Mutating a minibinder against an Ammonifex protein

The target is the carboxypeptidase regulatory-like domain-containing protein from Ammonifex, or possibly one domain of it.

Target sequence: MVLWLELTRRKYLLGEAVKTKLLTEAFPFTSVAEGIKVTVSGPSGHTRELDLALYDEQGVVWFLPGETGIYRLRATLLQDGVRYIAWTYLVVEEEREWQERKEESILYITPVFHEGSFLGAPICLRVSLGERPLAGQKCALTLAPWYREKVWQETDEEGRVWLDGRGWCYWEQEEKKLPALSFSPWGGCWLVITDCSLPSGEKVVATCTLNL

Starting binder: MKDELRALAAENLERLRANGGSLEVLLESNRDLFDTYDRFEAERGFDRADDAEFFRIMQDFHDEAKAIRAQ

Folding the sequences together gives this model.
């Protein structure tokens, strides 16, 4: 079971409403929706909770960005003793790097700035527990919406995994081939999945979606 | 376009009240509103004032729907 966010785009204009879908694979969404908390962190470092609207077997969250820069969305759910965390990122006009204080015991999947951008190829993500990079962490890479085929990578010694042109592939879905980049009108392209056990013994499953 | 979305939101709130805030009516209402907003966005593209108004309409509907269902 995984929880993930799907943006329609990665880049937005100041004052343009942002909408994203929130999906799960394994549970009826309506049965878990009350336990889901969604927050957005903006360029100023402020975090606020977003309302979640129900819509078929998915959620929708929305917000109106008031400043330029990089925004991070987080959805969390505790279900059957497992903590699910979904990450996604978007840019309002400017890719301005900023540092956010990370909470210990949260499994993060964070874009790494490379040559002044995280949107250029190859895209790099860092997996960390709080501030500590997780080396050798096994990650599944696939496409959103969820496909059964996965590419596996392990993080390097600095907790990094890479999305490059050779990792993009065409999938066959129900007797049709779909190019990896020609996707859904909701825009989700790559879905990264990883898990770990906390020192407390609690299991965490994290996802990160990035439109490419 | 914003008048149409505003009217749809009001209409769906009346339906929701009449049905005691049923989950089924809420799900249908959310689908109607988001699908309608997505259609307008696809046809028109970005406009700052219209997007601000869409945000307000959707937020007001959500807040009122929560209040109806809490009764």
């Amino acid at each position: 079971m995984v929880l993930w966010l799907e943006l329609t785009r990665r880049k937005y204009l100041l004052g343009e409403a942002v909408k994203t879908k929130l999906l799960t694979e394994a549970f009826p969404f309506t049965s878990v929706a009350e336990g889901i908390k969604v927050t957005v962190s903006g360029p100023s470092g402020h975090t606020r909770e977003l309302d979640l609207a129900l819509y078929d077997e998915q959620g929708v969250v929305w917000f109106l960005p008031g400043e330029t820069g990089i925004y991070r969305l987080r959805a969390t759910l505790l279900q059957d003793g497992v903590r699910y965390i979904a990450w996604t990122y978007l840019v309002v006009e400017e890719e301005r790097e900023w540092q956010e204080r990370k909470e210990e015991s949260i499994l993060y999947i964070t874009p790494v700035f490379h040559e002044g951008s995280f949107l250029g190829a190859p895209i790099c993500l860092r997996v960390s527990l709080g501030e500590r990079p997780l080396a050798g962490q096994k990650c599944a890479l696939t496409l959103a919406p969820w496909y059964r085929e996965k590419v596996w990578q392990e993080t390097d010694e600095e907790g990094r995994v890479w999305l490059d042109g050779r990792g993009w592939c065409y999938w066959e879905q129900e007797e049709k081939k779909l190019p990896a980049l020609s996707f859904s009108p909701w825009g989700g392209c790559w879905l990264v999945i990883t898990d770990c056990s906390l020192p407390s013994g609690e299991k965490v499953v994290a996802t990160c979606t990035l439109n490419l | 376009m914003k008048d149409e979305l505003r009217a749809l939101a009001a209409e769906n709130l009346e339906r929701l009240r009449a049905n005691g805030g049923s989950l089924e009516v809420l799900l249908e209402s959310n689908r109607d509103l988001f699908d309608t907003y997505d259609r307008f966005e696809a046809e028109r593209g970005f406009d700052r004032a219209d997007d601000a108004e869409f945000f307000r309409i959707m937020q007001d509907f959500h807040d009122e729907a929560k209040a109806i269902r809490a009764q």

All structures and binding effects here come from computation, not experiment.

1. What do the mutations Lys2Leu/Phe40Tyr, in helices 1 and 2, do to the starting binder? Computed binding goes up sharply, and this variant becomes the current lead. Neither position holds a lasting contact with the target, before or after. Elsewhere, binder Asn30 gains packing against target Tyr55, while binder Asp35 loses its hydrogen bond to that residue. These small shifts do not explain so large a gain.

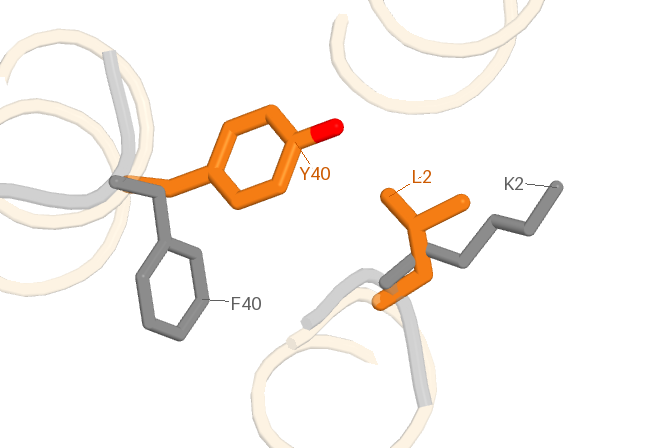
Lys2Leu/Phe40Tyr, with old side chains gray and new ones orange; target residues, blue in close-ups, are too distant to appear here. In every panel, a dashed line is a polar contact in that particular model; some don't hold up in repeat predictions, and the text doesn't count them.

2. How does Arg31Trp/Asp51Thr compare with the current lead? It scores far below and is dropped. In the lead, binder Arg31 on helix 2 lies against target Tyr55 and forms a salt bridge with target Asp56, while binder Asp51 on helix 3 hydrogen-bonds to the backbone of target Ala17. The variant cannot be placed reliably, perhaps because both polar anchors are disturbed.

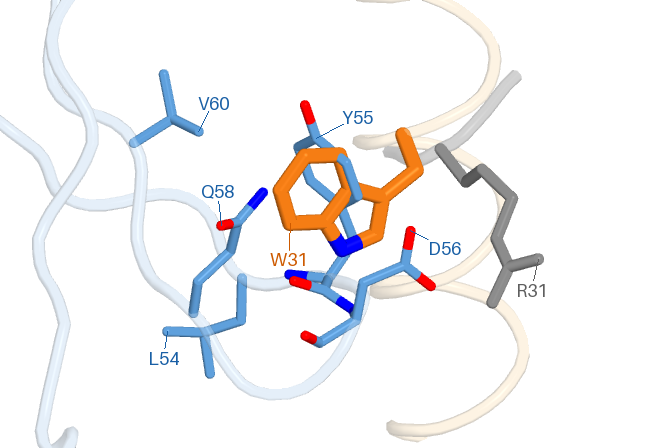
Arg31Trp, overlaid on the earlier pose, near target Tyr55 and Asp56.

3. What follows from Phe55Asn/Gln59Arg in helix 3? A much weaker binder is expected, so the lead stands. Binder Phe55 had covered target Trp62, Phe63 and Leu64, and binder Gln59 had hydrogen-bonded to target Asp51. No dependable pose emerges, but small, polar asparagine is probably a poor match for that hydrophobic patch.

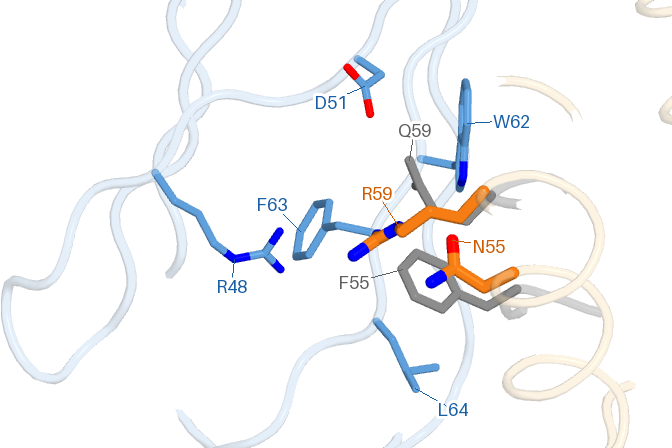
Phe55Asn/Gln59Arg, overlaid on the earlier pose, with target Asp51, Trp62, Phe63 and Leu64.

4. Does Glu41Asp/Met58His shift computed binding? It goes down steeply, and the pair is discarded. Binder residue 41 stays near the like charge of target Glu16, while His58 gives up methionine's faint touch on target Trp62. Binder Asn30 and Asp51 lose packing on target Tyr55 and Ala17 respectively, although binder Asp35 regains its hydrogen bond. The drop is larger than these changes suggest.

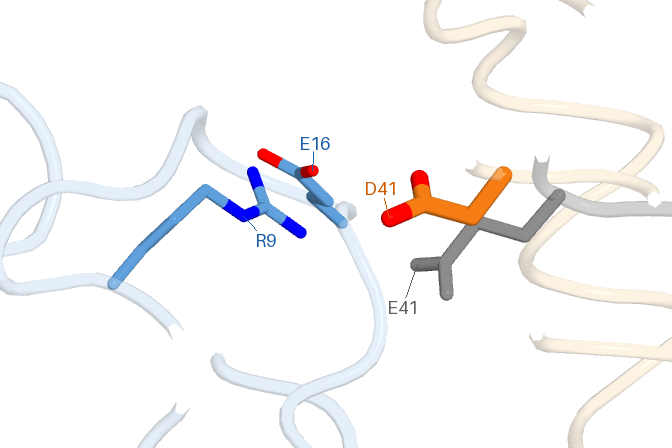
Glu41Asp beside target Arg9 and Glu16.

5. What is the effect of Leu27Ile in helix 2? It is predicted to boost binding and joins the current lead. Leucine touched target Thr30 and Leu54, whereas isoleucine touches target Leu54 and Tyr55. Binder Asp35 recovers its hydrogen bond to target Tyr55, while binder Asn30 and Phe34 lose some packing. Branching nearer the backbone may suit this target strand.

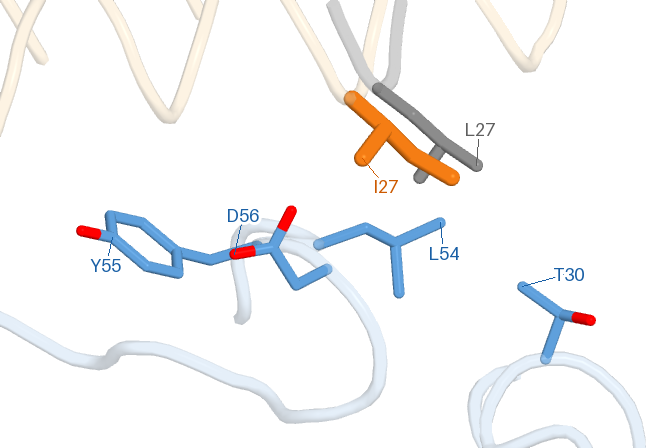
Leu27Ile among target Thr30, Leu54, Tyr55 and Asp56.

6. Where does Asn12His/Ile27Leu/Tyr37Phe land? It scores about level with the lead, which is retained. Binder residue 12 has no persistent target contact, and residue 37 only grazes the target with either ring. The restored leucine now reaches target Leu54 and Tyr55 just as isoleucine does, so those contacts alone cannot explain round 5.

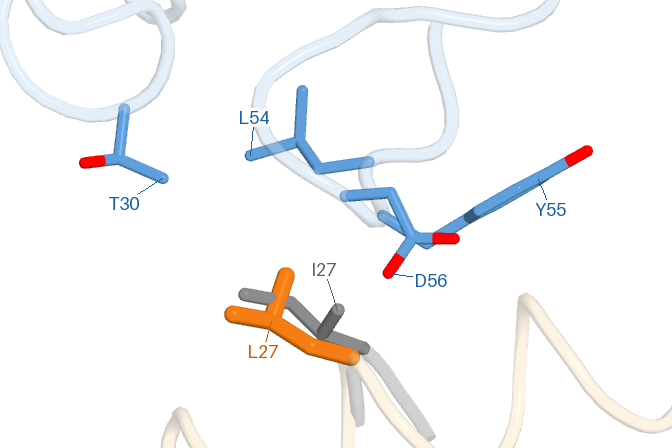
Ile27Leu next to target Thr30, Leu54 and Tyr55.

7. How does the binder fare with Phe34Asp/Phe46Tyr? It is far inferior by the score, and neither mutation is kept. Binder Phe34 on helix 2 had nestled among target Lys19, Tyr55, Val60 and Trp62, while the binder's loop residue Phe46 lay on target Leu13, Gly15 and Glu16. The new pose is uncertain. Placing a carboxylate in the largely nonpolar site of Phe34 is a likely cost, though Tyr46 may contribute.

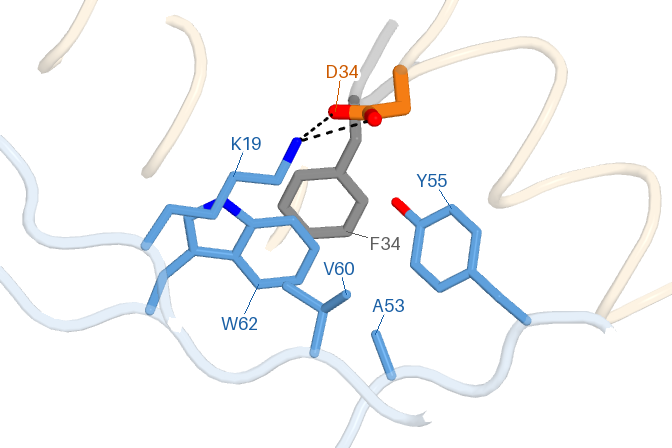
Phe34Asp amid target Lys19, Tyr55, Val60 and Trp62.

8. What happens with Ile27Pro/Asp51Asn? Computed binding falls a long way, leaving the lead unchanged. Binder Asn51 keeps the hydrogen bond to the backbone of target Ala17 but loses aspartate's packing. Binder Pro27 only brushes target Leu54, and binder Glu41 loses a salt bridge to target Lys19. Proline lacks a backbone amide hydrogen and may also unsettle helix 2.

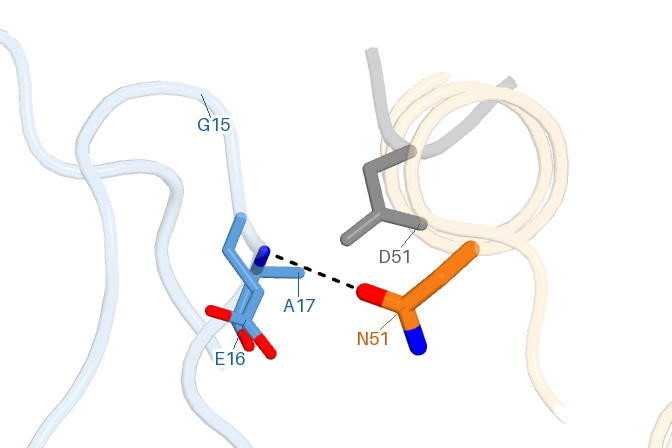
Asp51Asn by target Gly15, Glu16 and Ala17.

9. Is Glu41Arg/Asp51Met expected to be a stronger or weaker binder? The prediction is weaker, so it is set aside. The mutations remove two negative charges near target Glu16, but also the salt bridge to target Lys19 and the hydrogen bond to target Ala17. The binder shifts, and its Phe34 leaves target Lys19 and Trp62. Those losses seem to outweigh any relief from repulsion.

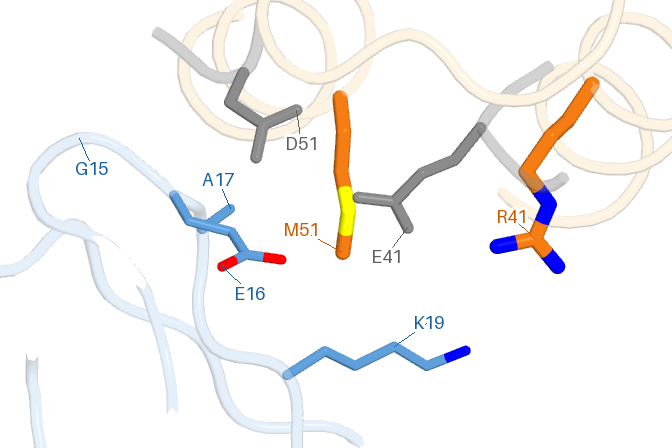
Glu41Arg/Asp51Met with target Glu16, Ala17 and Lys19.

10. What does Phe55Leu/Asp63Asn do in helix 3? Computed binding hardly moves, and the lead stays. Binder Leu55 still covers target Trp62, Phe63 and Leu64 and adds target Ala17, suggesting that hydrophobic bulk can serve here without a ring. Binder Asn63 removes a like charge near target Asp51, with no evident benefit in this pairing.

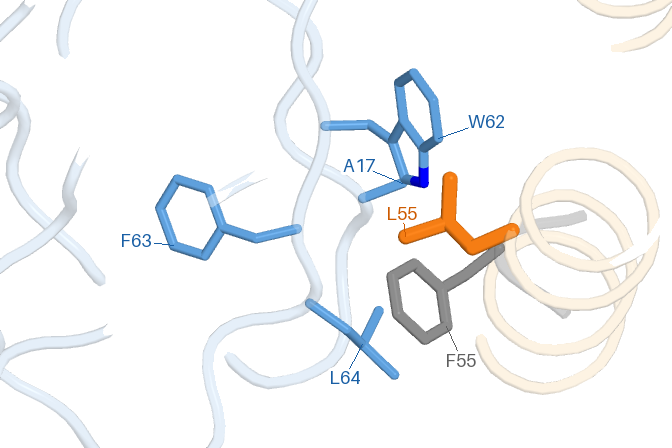
Phe55Leu against target Ala17, Trp62, Phe63 and Leu64.

11. How does Phe54Leu/Gln59Phe score? It comes in far below the lead and is not adopted. Binder Phe54 had rested on target Ala17 and Lys19, and binder Gln59 had hydrogen-bonded to target Asp51. Phenylalanine cannot make that bond, and leucine offers less surface at position 54. Either could matter, as the variant has no trustworthy pose.

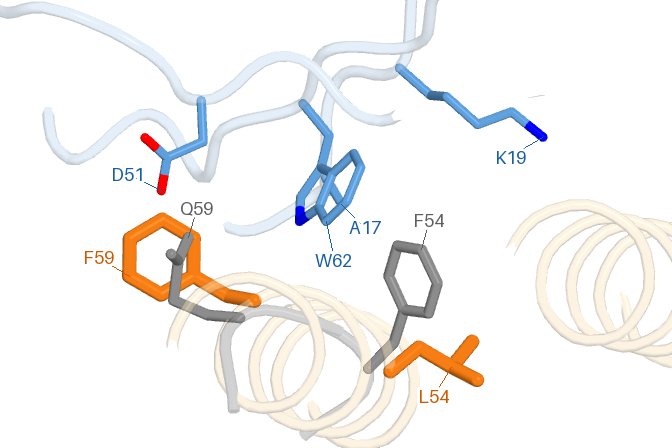
Phe54Leu/Gln59Phe near target Ala17, Lys19, Asp51 and Trp62.

12. What comes of Asn30Tyr/Phe46Pro/Gln59Phe? The trio is predicted to diminish binding greatly and is rejected. Binder Asn30 had hydrogen-bonded to the backbone of target Leu54, a close approach that bulky tyrosine probably cannot copy. The loop's aromatic ring and the Gln59 amide also disappear. With the binder's placement unresolved, no single cause can be assigned.

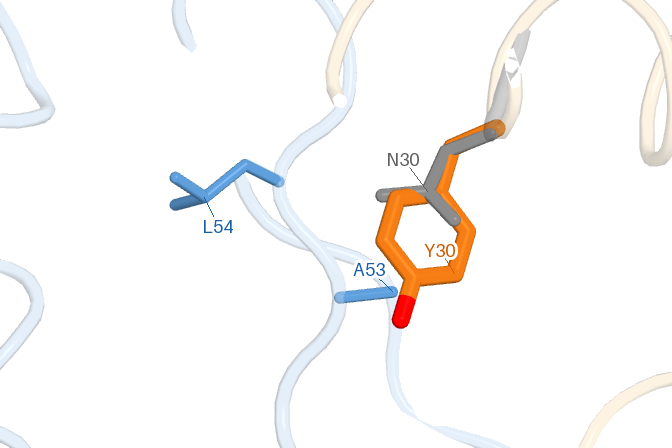
Asn30Tyr, overlaid on the earlier pose, beside target Ala53 and Leu54.

13. Where does Phe34Trp/Phe55Tyr/His62Met stand? It is superior by the score and becomes the current lead. Binder Trp34 and Tyr55 keep their predecessors' partners, while binder Met62 adds target Ala53 to histidine's contacts with target Asp51 and Trp62. Binder Asn30 gains packing, and binder Lys66 forms a salt bridge with target Asp51. Binder Glu41 loses both its salt bridge and its like-charge neighbour. Fuller packing around target Trp62 may explain the gain, but no mutation can be credited alone.

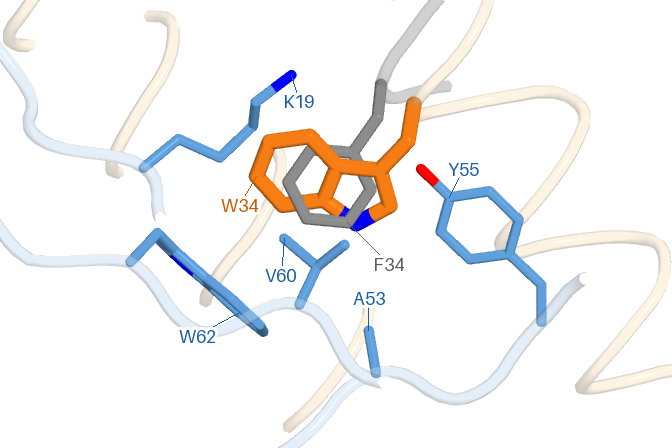
Phe34Trp among target Lys19, Ala53, Tyr55, Val60 and Trp62.

14. What does Phe46Leu/Met62Arg do to this lead? Computed binding drops sharply, so the pair is left behind. The pose is too uncertain to read, but arginine puts a charge where binder Met62 lay against target Ala53 and Trp62, which may be costly despite nearby target Asp51. The smaller Leu46 may also loosen the binder's loop from the target.

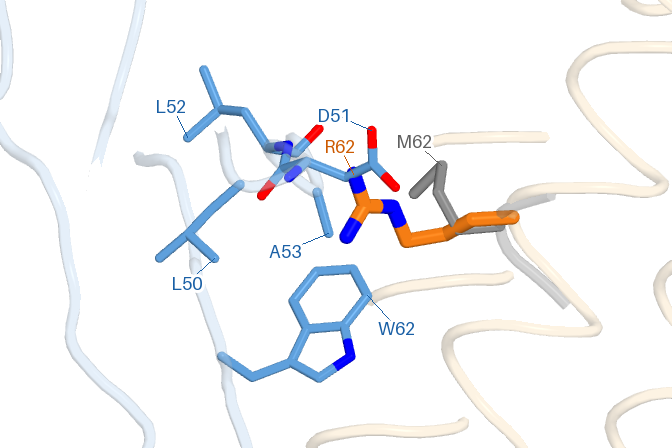
Met62Arg, overlaid on the earlier pose, near target Asp51, Ala53 and Trp62.

15. How does Ile27Val compare? It scores essentially the same, and isoleucine is retained. Valine touches the same target residues, Leu54 and Tyr55, so isoleucine's extra carbon appears to add little.

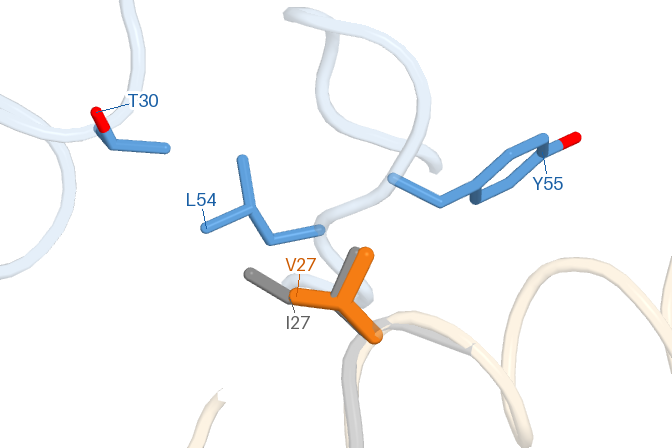
Ile27Val with target Thr30, Leu54 and Tyr55.

16. What results from Phe46Leu/Tyr55Phe? It is expected to be a weaker binder, and the lead holds. Binder Leu46 no longer keeps contact with target Leu13, Gly15 and Glu16. Binder Phe55 stays on target Trp62 but trades target Phe63 and Leu64 for Ala17 and Val18. Since earlier leads carried Phe55, the lost loop contact is a plausible cause, though it is not isolated.

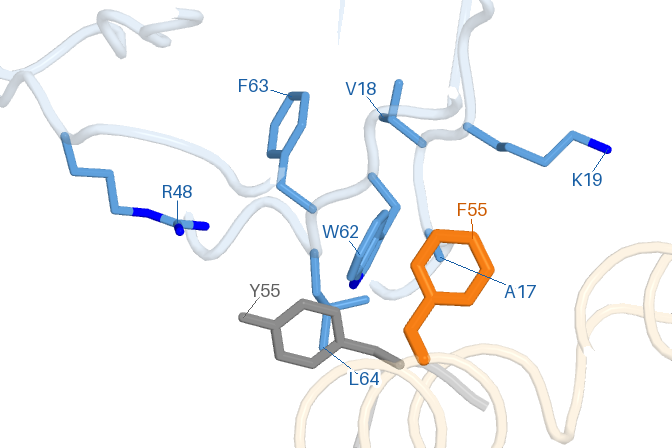
Tyr55Phe near target Ala17, Val18, Trp62, Phe63 and Leu64.

17. What is the effect of Asn30Met in helix 2? It is predicted to diminish binding severely, so asparagine stays. Binder Asn30 had fitted against target Ala53 and Tyr55 while hydrogen-bonding to the backbone of target Leu54. Methionine yields no reliable pose. As the only mutation in this round, it suggests that the target strand favors a short polar partner over a longer nonpolar one.

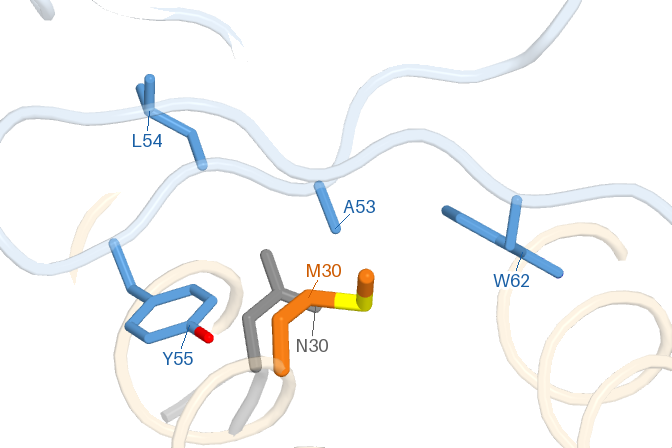
Asn30Met, overlaid on the earlier pose, by target Ala53, Leu54 and Tyr55.

The best design is the lead from round 13, which carries Lys2Leu/Leu27Ile/Phe34Trp/Phe40Tyr/Phe55Tyr/His62Met. It scores far above the starting binder, and its interface is predicted with confidence.

Final binder: MLDELRALAAENLERLRANGGSLEVLIESNRDLWDTYDRYEAERGFDRADDAEFYRIMQDFMDEAKAIRAQ

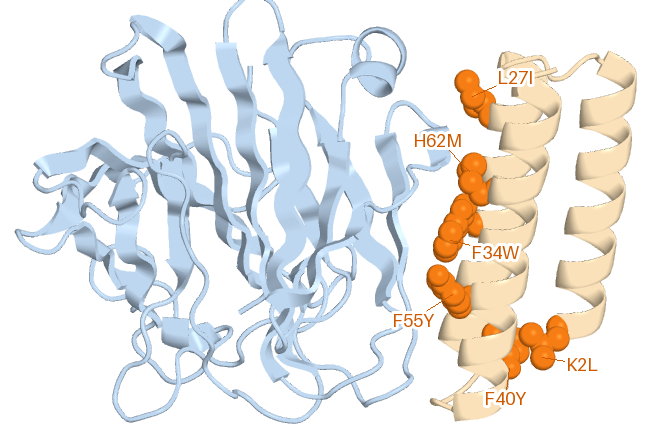
The final complex, with the target pale blue, the binder pale orange and side chains that differ from the start as orange spheres.

The predictions favor a binder that covers the target's strands around Tyr55 and Trp62 with hydrophobic side chains. On the binder, that means an aromatic ring at 34, tyrosine, phenylalanine or leucine at 55, a branched aliphatic residue at 27, and an uncharged one such as methionine at 62. Phenylalanine at binder position 46 extends the interface to the target loop around Leu13.

They also favor keeping the surrounding polar anchors. Binder Asn30 and Asp51 hydrogen-bond to the target backbone, and binder Gln59 to target Asp51 and Trp62. Binder Arg31, Asp38 and Lys66 pair with target Asp56, Lys19 and Asp51 respectively.

The clearest thing to avoid is replacing binder Asn30 with a larger hydrophobic residue. Evidence from combined mutations also argues against charge at binder positions 34 and 62, a small polar residue at 55, proline at 27, losing the ring at 46, and giving up a polar anchor for bulk or for relief from a nearby like charge.